# Substitutions in a minibinder against a Streptomyces glyoxalase-like domain-containing protein

Target sequence: MICNFLLSRRLEPAELTEALADVVRVPRGQVDVCAGRDDFGERDWEAFVLCTYRPVRGDMAMSLDIQVQPSTAVHGAPVTEPELAVAFARGTGVTVLHPDDRIDSETYWLTDPAGTVTRARLLASDDEPTTYTVDAVETPVADFPGAEVTPLAETPCA

Starting 75-residue minibinder: QRRRNRRSEENLELIILALKRFGQKNPGLADHVAEGIQYARNLSKEAIPLTLKEAIERVKKKVPDEIAEALEKAV

Predicted structure:
Amino acid sequence: MICNFLLSRRLEPAELTEALADVVRVPRGQVDVCAGRDDFGERDWEAFVLCTYRPVRGDMAMSLDIQVQPSTAVHGAPVTEPELAVAFARGTGVTVLHPDDRIDSETYWLTDPAGTVTRARLLASDDEPTTYTVDAVETPVADFPGAEVTPLAETPCA
Amino acid sequence: QRRRNRRSEENLELIILALKRFGQKNPGLADHVAEGIQYARNLSKEAIPLTLKEAIERVKKKVPDEIAEALEKAV
């Protein structure tokens, strides 16, 4: 499983390691967390979970690239990206966004720490690092009171 | 005019991460892995809106079957 998470608040590398180990149900030594664009350090490529993090701006604080080994023998661990997002948000207390990969480049699934799941429209700047704005949500989200509450179309009419 | 597609760039970075891991575990295929990574980086610069599935299908066509199978399993 490979996925991208956008987080509403920054977590320290040790916090990322602990959260991923707990959610995937593996020892901390089976989680490798590394800063993005750090090509100078060696990674533990044998780790069950690889995580690369980088800062972003605006309504999101950081971006995670996560790879979990495809063979999950661990009973009760999340097996899908949405399941991982729910467990991660609950375990860390941060809101998690991940792509709705079947639609367009702006629609994301949003999971809050209480387990509420809704869709969001996320606008991304051309700046470096990227500035993200939660422009719209399908249901009200306390973290983003400025977002428009509106249905997000699966397929545009026309 | 060139415009970035952040979702597509991120999808291709996920594929690059998977390719790097495969290459570390399979040094006999390192040259093919390196070619796949370069293709993914070039594709990322084209700013084409690609879902993760679409990006995987593009990269799979440019690598040997063993690497393509590994990418499919990584999803």
């Amino acid at each position: 499983m490979i996925c991208n998470f956008l987080l509403s608040r920054r977590l320290e590398p040790a916090e990322l390691t602990e959260a991923l180990a707990d959610v995937v149900r593996v020892p901390r030594g089976q989680v490798d967390v590394c800063a993005g664009r750090d090509d100078f350090g060696e990674r533990d490529w044998e780790a069950f979970v690889l995580c690369t993090y980088r800062p972003v701006r605006g309504d999101m604080a950081m971006s995670l690239d996560i790879q979990v080994q495809p063979s999950t023998a661990v009973h009760g661990a999340p097996v899908t990206e949405p399941e991982l997002a729910v467990a991660f948000a609950r375990g860390t207390g941060v809101t998690v966004l991940h792509p709705d990969d079947r639609i367009d480049s702006e629609t994301y699934w949003l999971t809050d720490p209480a387990g509420t799941v809704t869709r969001a429209r996320l606008l991304a700047s051309d700046d470096e690092p990227t500035t993200y704005t939660v422009d719209a949500v399908e249901t009200p989200v306390a973290d983003f009171p400025g977002a428009e509450v509106t249905p997000l179309a699966e397929t545009p009419c026309a | 005019q060139r415009r970035r597609n952040r979702r597509s760039e991120e999808n291709l970075e996920l594929i690059i991460l998977a390719l790097k891991r495969f290459g570390q575990k399979n040094p006999g295929l390192a040259d093919h892995v390196a070619e796949g990574i370069q293709y993914a980086r070039n594709l990322s610069k084209e700013a084409i809106p690609l879902t993760l599935k679409e990006a995987i299908e593009r990269v799979k066509k440019k690598v040997p079957d063993e690497i393509a199978e590994a990418l499919e399993k990584a999803v």

The target site combined strand residues, including Ile2, Asn4 and Asp65, with loops carrying Trp45 and the acidic stretch from Asp100 to Glu106. The binder's first helix made most of the contacts. All structures and binding effects were computed, and none was measured. Each design was compared with the parent, the best design up to that point.

## Design 1: p.Arg3Tyr + p.Asn5Ser + p.Ala74Ser

Binder Arg3 and Asn5 grazed target Asp126 and Ser105, respectively, while Ala74 paired its backbone with target Met1 and Ile2. The design scored far below the parent.

Tyr3 packed on target Leu123 and Ala124, Ser5 hydrogen-bonded to target Ser105, and Ser74 kept the pairing. Salt bridges to target Glu128 and Arg54 disappeared while one to Asp126 formed, leaving no clear explanation for so large a drop.

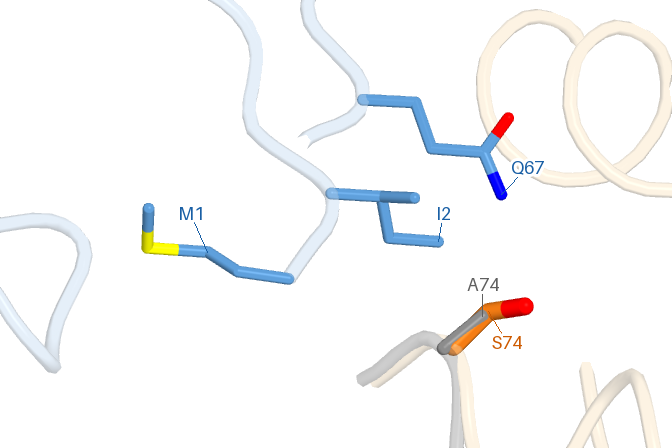
Close-up of p.Ala74Ser with target Met1, Ile2 and Gln67, showing the old side chain in gray, the new in orange and target residues in blue. Here and below, any dashes link polar atoms that lie close in one sampled model; the description keeps to bonds found in a majority of the models.

## Design 2: p.Leu17Asn + p.Ala74Glu

Binder Leu17 rested on target Trp45, and Ala74 bonded to the start of the target chain. Computed binding went down sharply, and the binder could not be placed reliably. Lost hydrophobic surface at 17 or added bulk and charge at 74 might have been responsible.

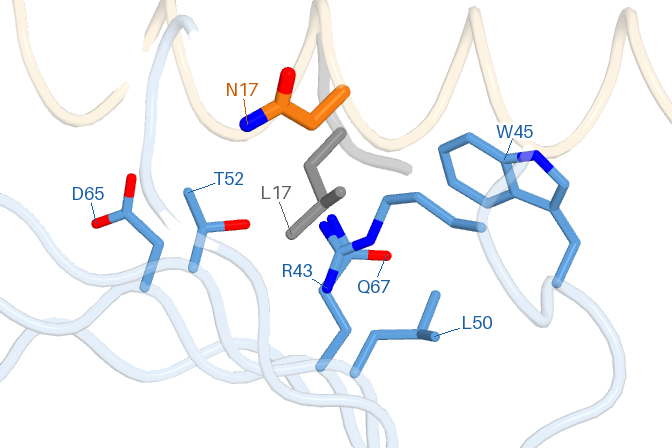
p.Leu17Asn near target Trp45, Leu50 and Asp65.

## Design 3: p.Arg7Gly + p.Ile15Glu + p.Leu17Asn

Binder Arg7 packed on target Pro99, Ser105 and Tyr108 and hydrogen-bonded to the acidic loop's backbone. Ile15 had no steady partner, and Leu17 touched target Trp45. This combination scored far below the parent, with no dependable pose. Glycine removed the side chain reaching into that loop and may also have loosened the helix.

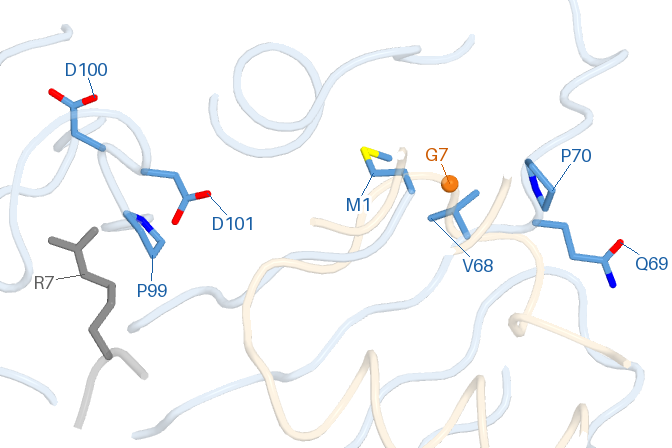
p.Arg7Gly laid onto the parent's pose, with target Pro99, Asp100 and Asp101.

## Design 4: p.Arg7Asn + p.Leu14Arg + p.Leu17His

Binder Arg7 held the acidic loop, Leu14 lay on target Ile2, Cys3 and Asp65, and Leu17 met target Trp45. Computed binding went down steeply, leaving the arrangement uncertain. Asparagine probably lacked arginine's reach and charge, although losing both leucines could have mattered as much.

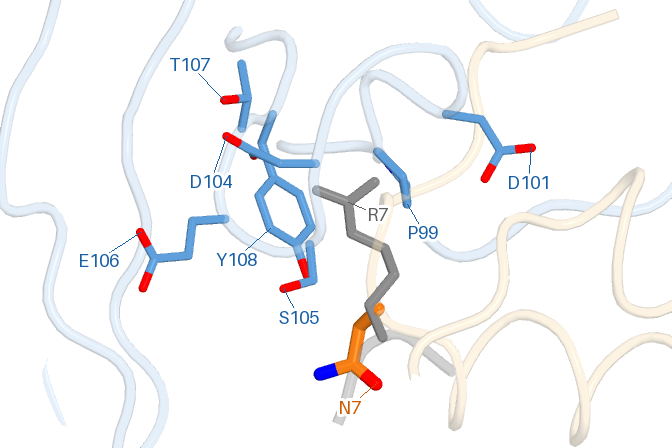
p.Arg7Asn laid onto the parent's pose, with target Pro99, Asp104 and Tyr108.

## Design 5: p.Asn5Ile + p.Arg6Gln

Binder Asn5 brushed target Ser105. Arg6 packed and hydrogen-bonded along target Ala124 to Thr130, forming a salt bridge with Glu128. The pair scored well below the parent.

Ile5 found no steady partner, and Gln6 kept only a hydrogen bond to target Thr130. New salt bridges from binder Arg2 and Arg3 apparently did not compensate for the lost contacts.

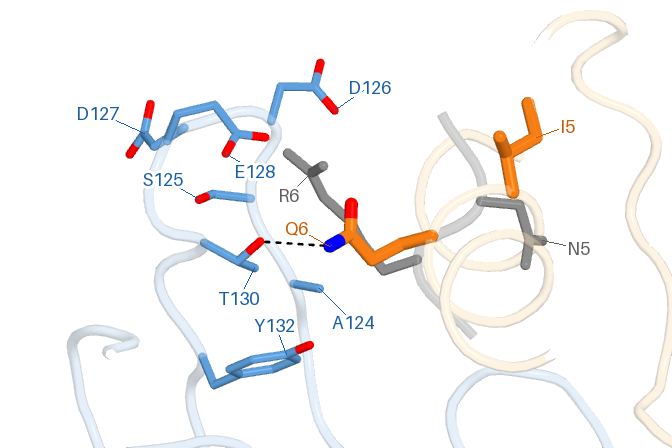
p.Arg6Gln and p.Asn5Ile near target Asp126, Glu128 and Thr130.

## Design 6: p.Arg6Tyr + p.Arg7Tyr + p.Ala74Ile

Binder Arg6 and Arg7 engaged the target loops around Asp126 and Asp104, and Ala74 paired with target Met1 and Ile2. The result was a large fall in computed binding, without a trustworthy pose. Neutral rings may have suited these acidic loops poorly, though Ile74 could have contributed.

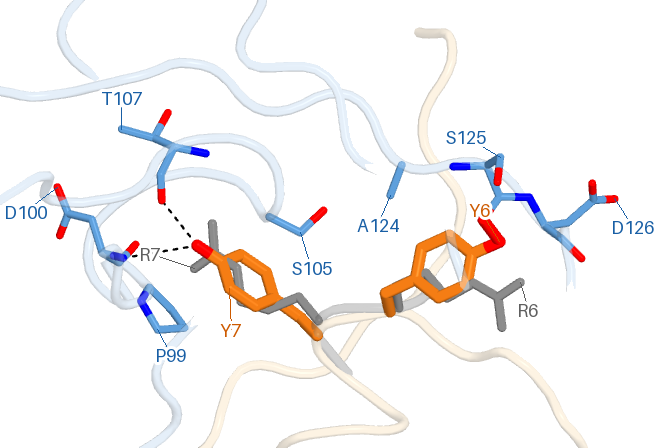
p.Arg7Tyr and p.Arg6Tyr near target Asp100, Ser105 and Asp126.

## Design 7: p.Leu17Ala + p.Ala74Leu

Binder Leu17 covered part of target Trp45, while Ala74 made backbone bonds to target Met1 and Ile2. Exchanging the two side chains scored far below the parent and left the complex unresolved. Both remained nonpolar, suggesting that size mattered at one or both positions.

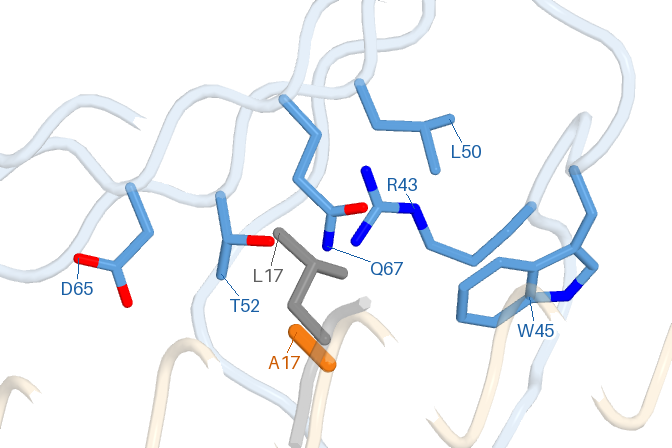
p.Leu17Ala near target Trp45, Leu50 and Thr52.

## Design 8: p.Glu10Asp + p.Asn11Asp + p.Lys53Val

Binder Glu10 hydrogen-bonded to target Asn4 and formed a salt bridge with Arg54, but sat near the like-charged Asp65. Binder Asn11 skimmed target Asp101, and Lys53 had no steady contact. Computed binding went down heavily, and no convincing pose emerged. Making the binder more negative plausibly increased repulsion from this acidic surface.

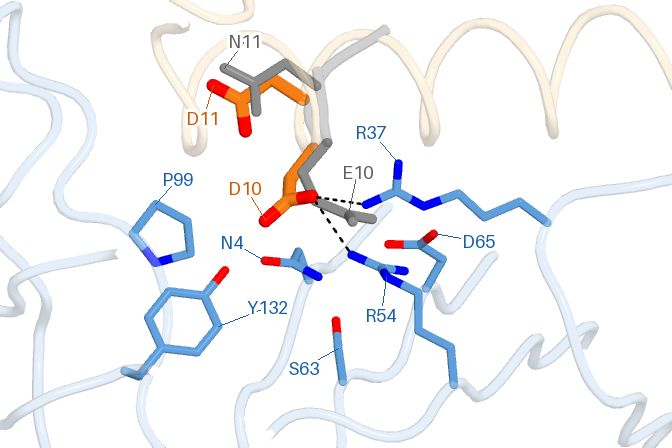
p.Glu10Asp and p.Asn11Asp near target Asn4, Arg54 and Asp65.

## Design 9: p.Arg4Pro + p.Leu52Tyr + p.Lys53His

Binder Arg4 formed a salt bridge with target Glu128. Leu52 packed on target Ile2 and bonded through its backbone to Asp101, while Lys53 lacked a partner. The design scored far below the parent.

Pro4 and His53 made no steady contacts, Tyr52 only grazed target Ile2, and binder Ala74 lost its bond to that residue. The larger ring may have disturbed the fit around Ile2.

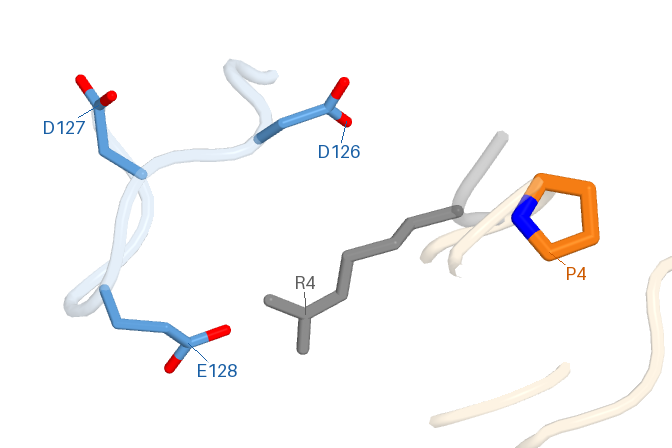
p.Arg4Pro near target Asp126, Asp127 and Glu128.

## Design 10: p.Arg7Leu + p.Lys73Tyr

Binder Arg7 donated hydrogen bonds to the acidic loop, whereas Lys73 hardly reached target Pro70. Computed binding went down sharply, with no reliable placement. Leu7 was the likelier cause, since its side chain offered neither charge nor hydrogen-bond donors.

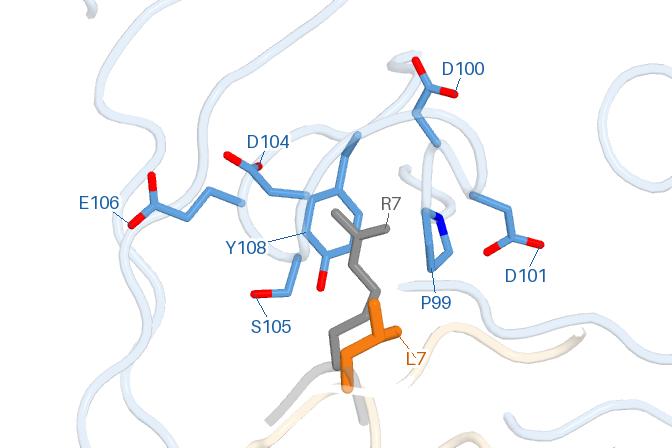
p.Arg7Leu near target Asp100, Asp104 and Tyr108.

## Design 11: p.Glu10Asp + p.Arg21Glu + p.Lys53Glu

Binder Glu10 met target Asn4 and Arg54, and Lys53 had no steady partner. Arg21 bonded to the backbone of target Trp45 and Ala47 and packed on Trp45, Leu50, Gln67 and Gln69. The variant scored far below the parent, its pose uncertain. Glutamate could not replace arginine as a donor, and the charge reversals probably clashed with the acidic site.

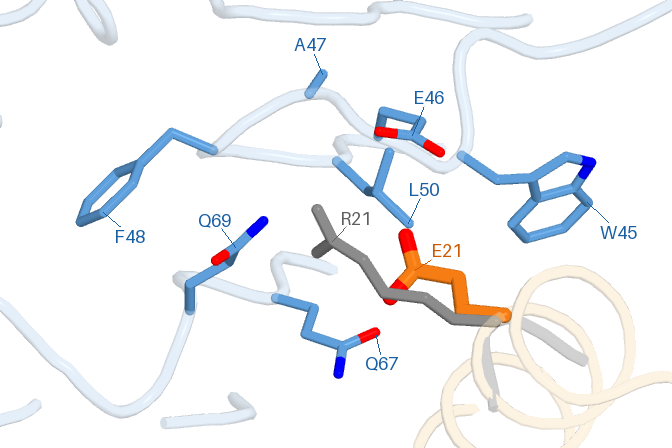
p.Arg21Glu laid onto the parent's pose, with target Trp45, Glu46 and Gln69.

## Design 12: p.Lys25Leu + p.Val75Gln

Binder Lys25 packed on target Glu46, and Val75 lightly touched target Met1 and Ile2. Computed binding went up, and this design became the parent.

Leu25 packed on both target Trp45 and Glu46, while Gln75 stayed peripheral. Nonpolar contact with the tryptophan ring was a plausible reason, though the substitutions were not separated. Binder Leu17 left target Trp45, Glu13 took over the salt bridge to target Arg54, and Glu10 bonded to target Tyr108 and Tyr132.

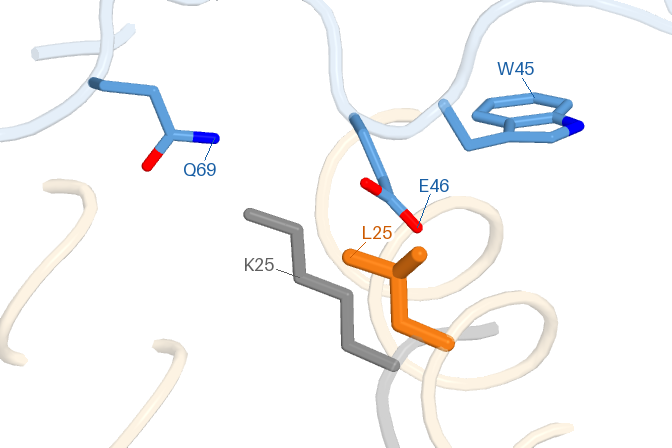
p.Lys25Leu near target Trp45, Glu46 and Gln69.

## Design 13: p.Glu10Tyr + p.Leu14Ala

Binder Glu10 touched target Asn4, Tyr108 and Tyr132, and Leu14 packed across target Ile2, Cys3, Asn4 and Asp65. The pair scored well below the new parent.

Tyr10 hydrogen-bonded to target Thr130, and Ala14 made only a backbone bond to target Gln67. Alanine was probably too small to cover the strands, and tyrosine may have shifted the helix.

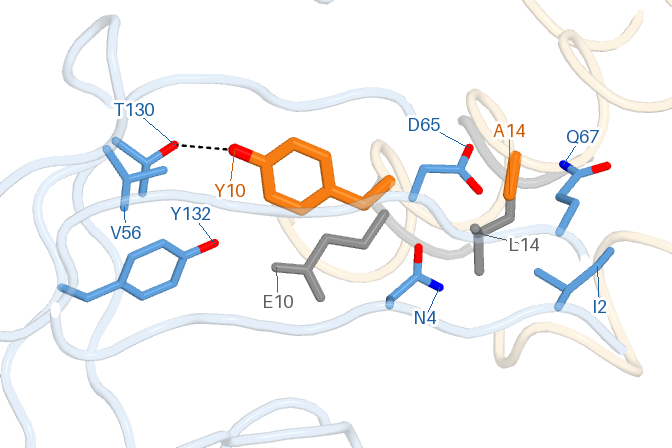
p.Glu10Tyr and p.Leu14Ala near target Ile2, Gln67 and Thr130.

## Design 14: p.Arg6Thr + p.Pro49Tyr

Binder Arg6 contacted target Ala124, Ser125 and Thr130, while Pro49 had no steady contact. Computed binding held about level, and the parent was kept.

Thr6 retained only the packing on target Ala124. Tyr49 hydrogen-bonded to target Asp101 and packed on Asp104 and Ser105, so a gain at one loop may have offset a loss at the other.

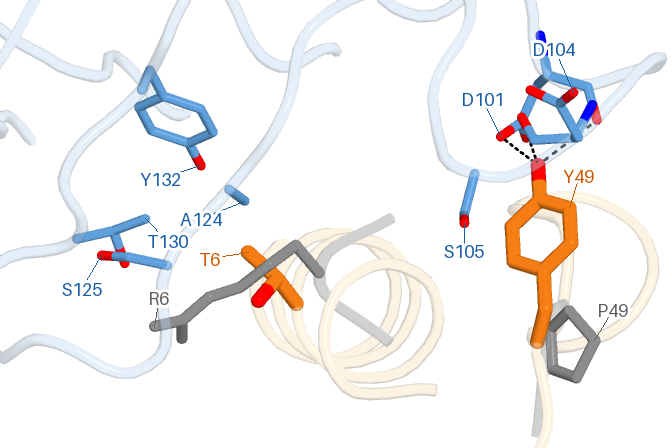
p.Arg6Thr and p.Pro49Tyr near target Asp101, Asp104 and Ala124.

## Design 15: p.Arg7Lys + p.Glu10Met

Binder Arg7 bonded to the acidic loop's backbone, and Glu10 to target Tyr108 and Tyr132. The design scored about even with the parent and was not carried forward.

Lys7 bonded to the loop's backbone and added salt bridges to target Asp100 and Asp104. Met10 packed on target Asn4, Leu6, Pro99 and Tyr108. Position 7 seemed to accept another long, positive side chain.

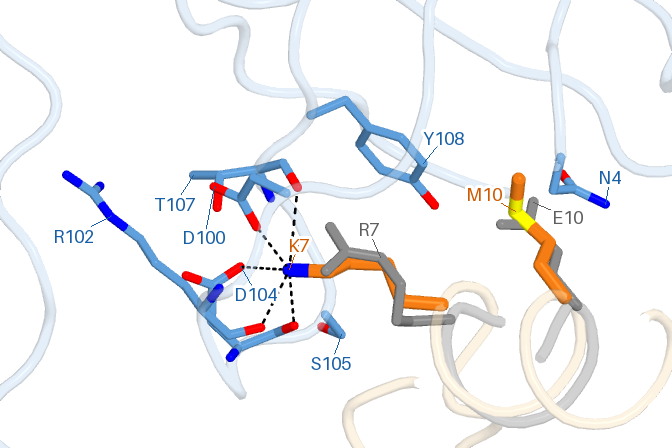
p.Arg7Lys and p.Glu10Met near target Asn4, Asp100 and Asp104.

## Design 16: p.Leu14Phe + p.Lys20Met

Binder Leu14 lay across the target strands, and Lys20 packed on target Trp45 and formed a salt bridge with Asp39. Computed binding went down markedly.

Phe14 touched target Ile2, Asp65 and Gln67 but left Cys3 and Asn4. Met20 packed on target Phe40 and Trp45 without the salt bridge. Binder Arg21 and Ala74 also lost hydrogen bonds, suggesting that the bulky ring had displaced the binder.

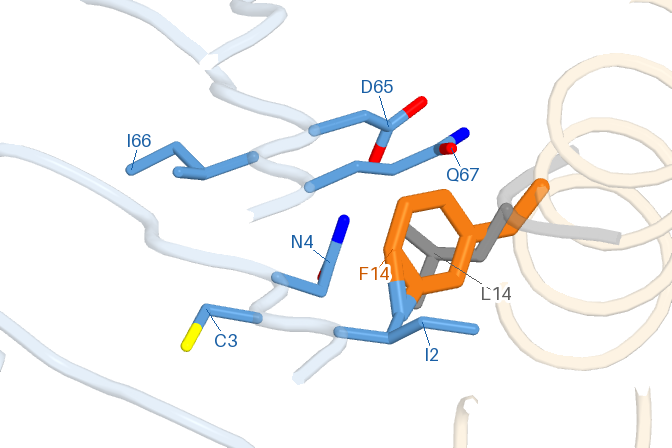
p.Leu14Phe near target Ile2, Asp65 and Gln67.

## Design 17: p.Arg7Lys + p.Glu10Ala + p.Gln24Met

Binder Arg7 occupied the acidic loop, Glu10 touched target Asn4, Tyr108 and Tyr132, and Gln24 rested on target Trp45. This design scored above the parent and replaced it.

Lys7 again formed salt bridges with target Asp100 and Asp104, Ala10 packed on target Asn4, and Met24 stayed on Trp45. Design 15 had also carried Lys7, so the advantage over it presumably came from small, helix-favoring Ala10, nonpolar Met24, or both.

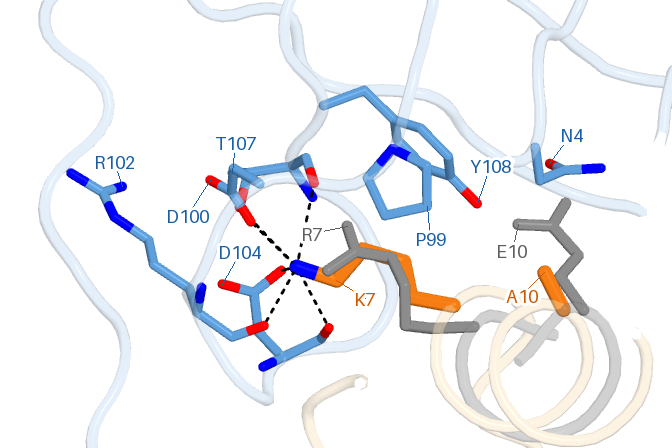
p.Arg7Lys and p.Glu10Ala near target Asn4, Asp100 and Asp104.

## Design 18: p.Arg3Lys + p.Lys20Gln + p.Met24Gly

Binder Arg3 had no steady contact, Lys20 paired with target Asp39, and both Lys20 and Met24 packed on target Trp45. Computed binding was essentially unchanged, so the parent remained.

Lys3 formed a salt bridge with target Glu106, Gln20 kept only the Trp45 packing, and Gly24 scarcely reached the ring. Either the lost contacts mattered little or the new ones balanced them.

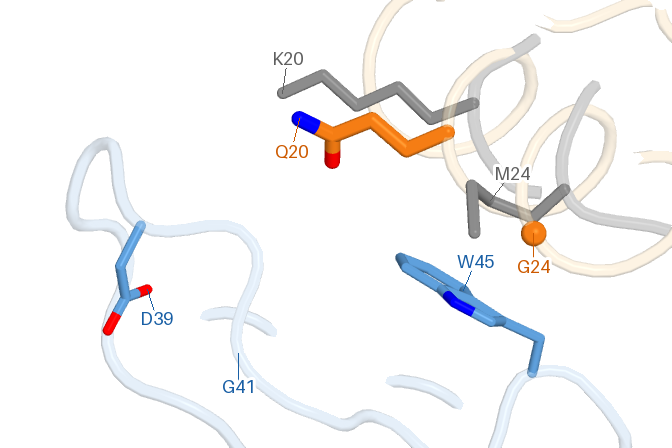
p.Lys20Gln and p.Met24Gly near target Asp39, Gly41 and Trp45.

## The final design

Design 17 was the best overall and scored above the start, with a confidently predicted interface. It carried p.Arg7Lys + p.Glu10Ala + p.Gln24Met + p.Lys25Leu + p.Val75Gln.

Final sequence: QRRRNRKSEANLELIILALKRFGMLNPGLADHVAEGIQYARNLSKEAIPLTLKEAIERVKKKVPDEIAEALEKAQ

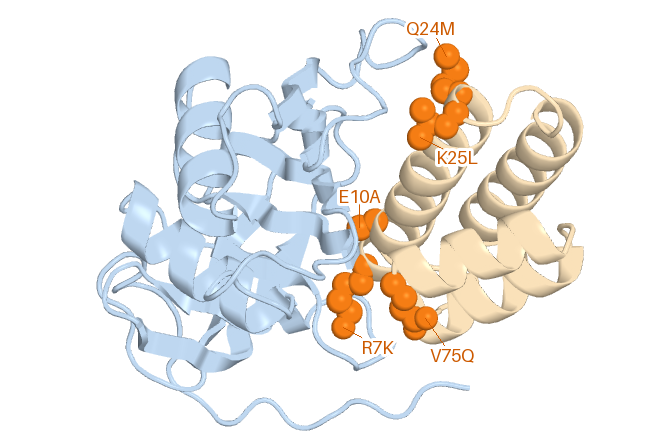
The final complex, with the target in pale blue, the binder in pale orange and side chains differing from the start as orange spheres.

## What the target wants from a binder

The predictions favored a long, positive side chain, lysine or arginine, at binder position 7, facing the target loop around Asp100 and Asp104. They favored leucine at 14 on the target strands, and Arg21 and Leu25 against target Trp45. Leu17, Leu52 and Ala74 appeared worth keeping, the latter two beside target Ile2. Position 10 accepted uncharged alanine or methionine, while 6, 20 and 24 tolerated some change.

The predictions disfavored neutral residues at 7, smaller, bulkier or charged replacements at 14, anything larger than alanine at 74, and added negative charge facing the acidic site. Every design changed several residues at once, so these preferences remained inferences about individual positions.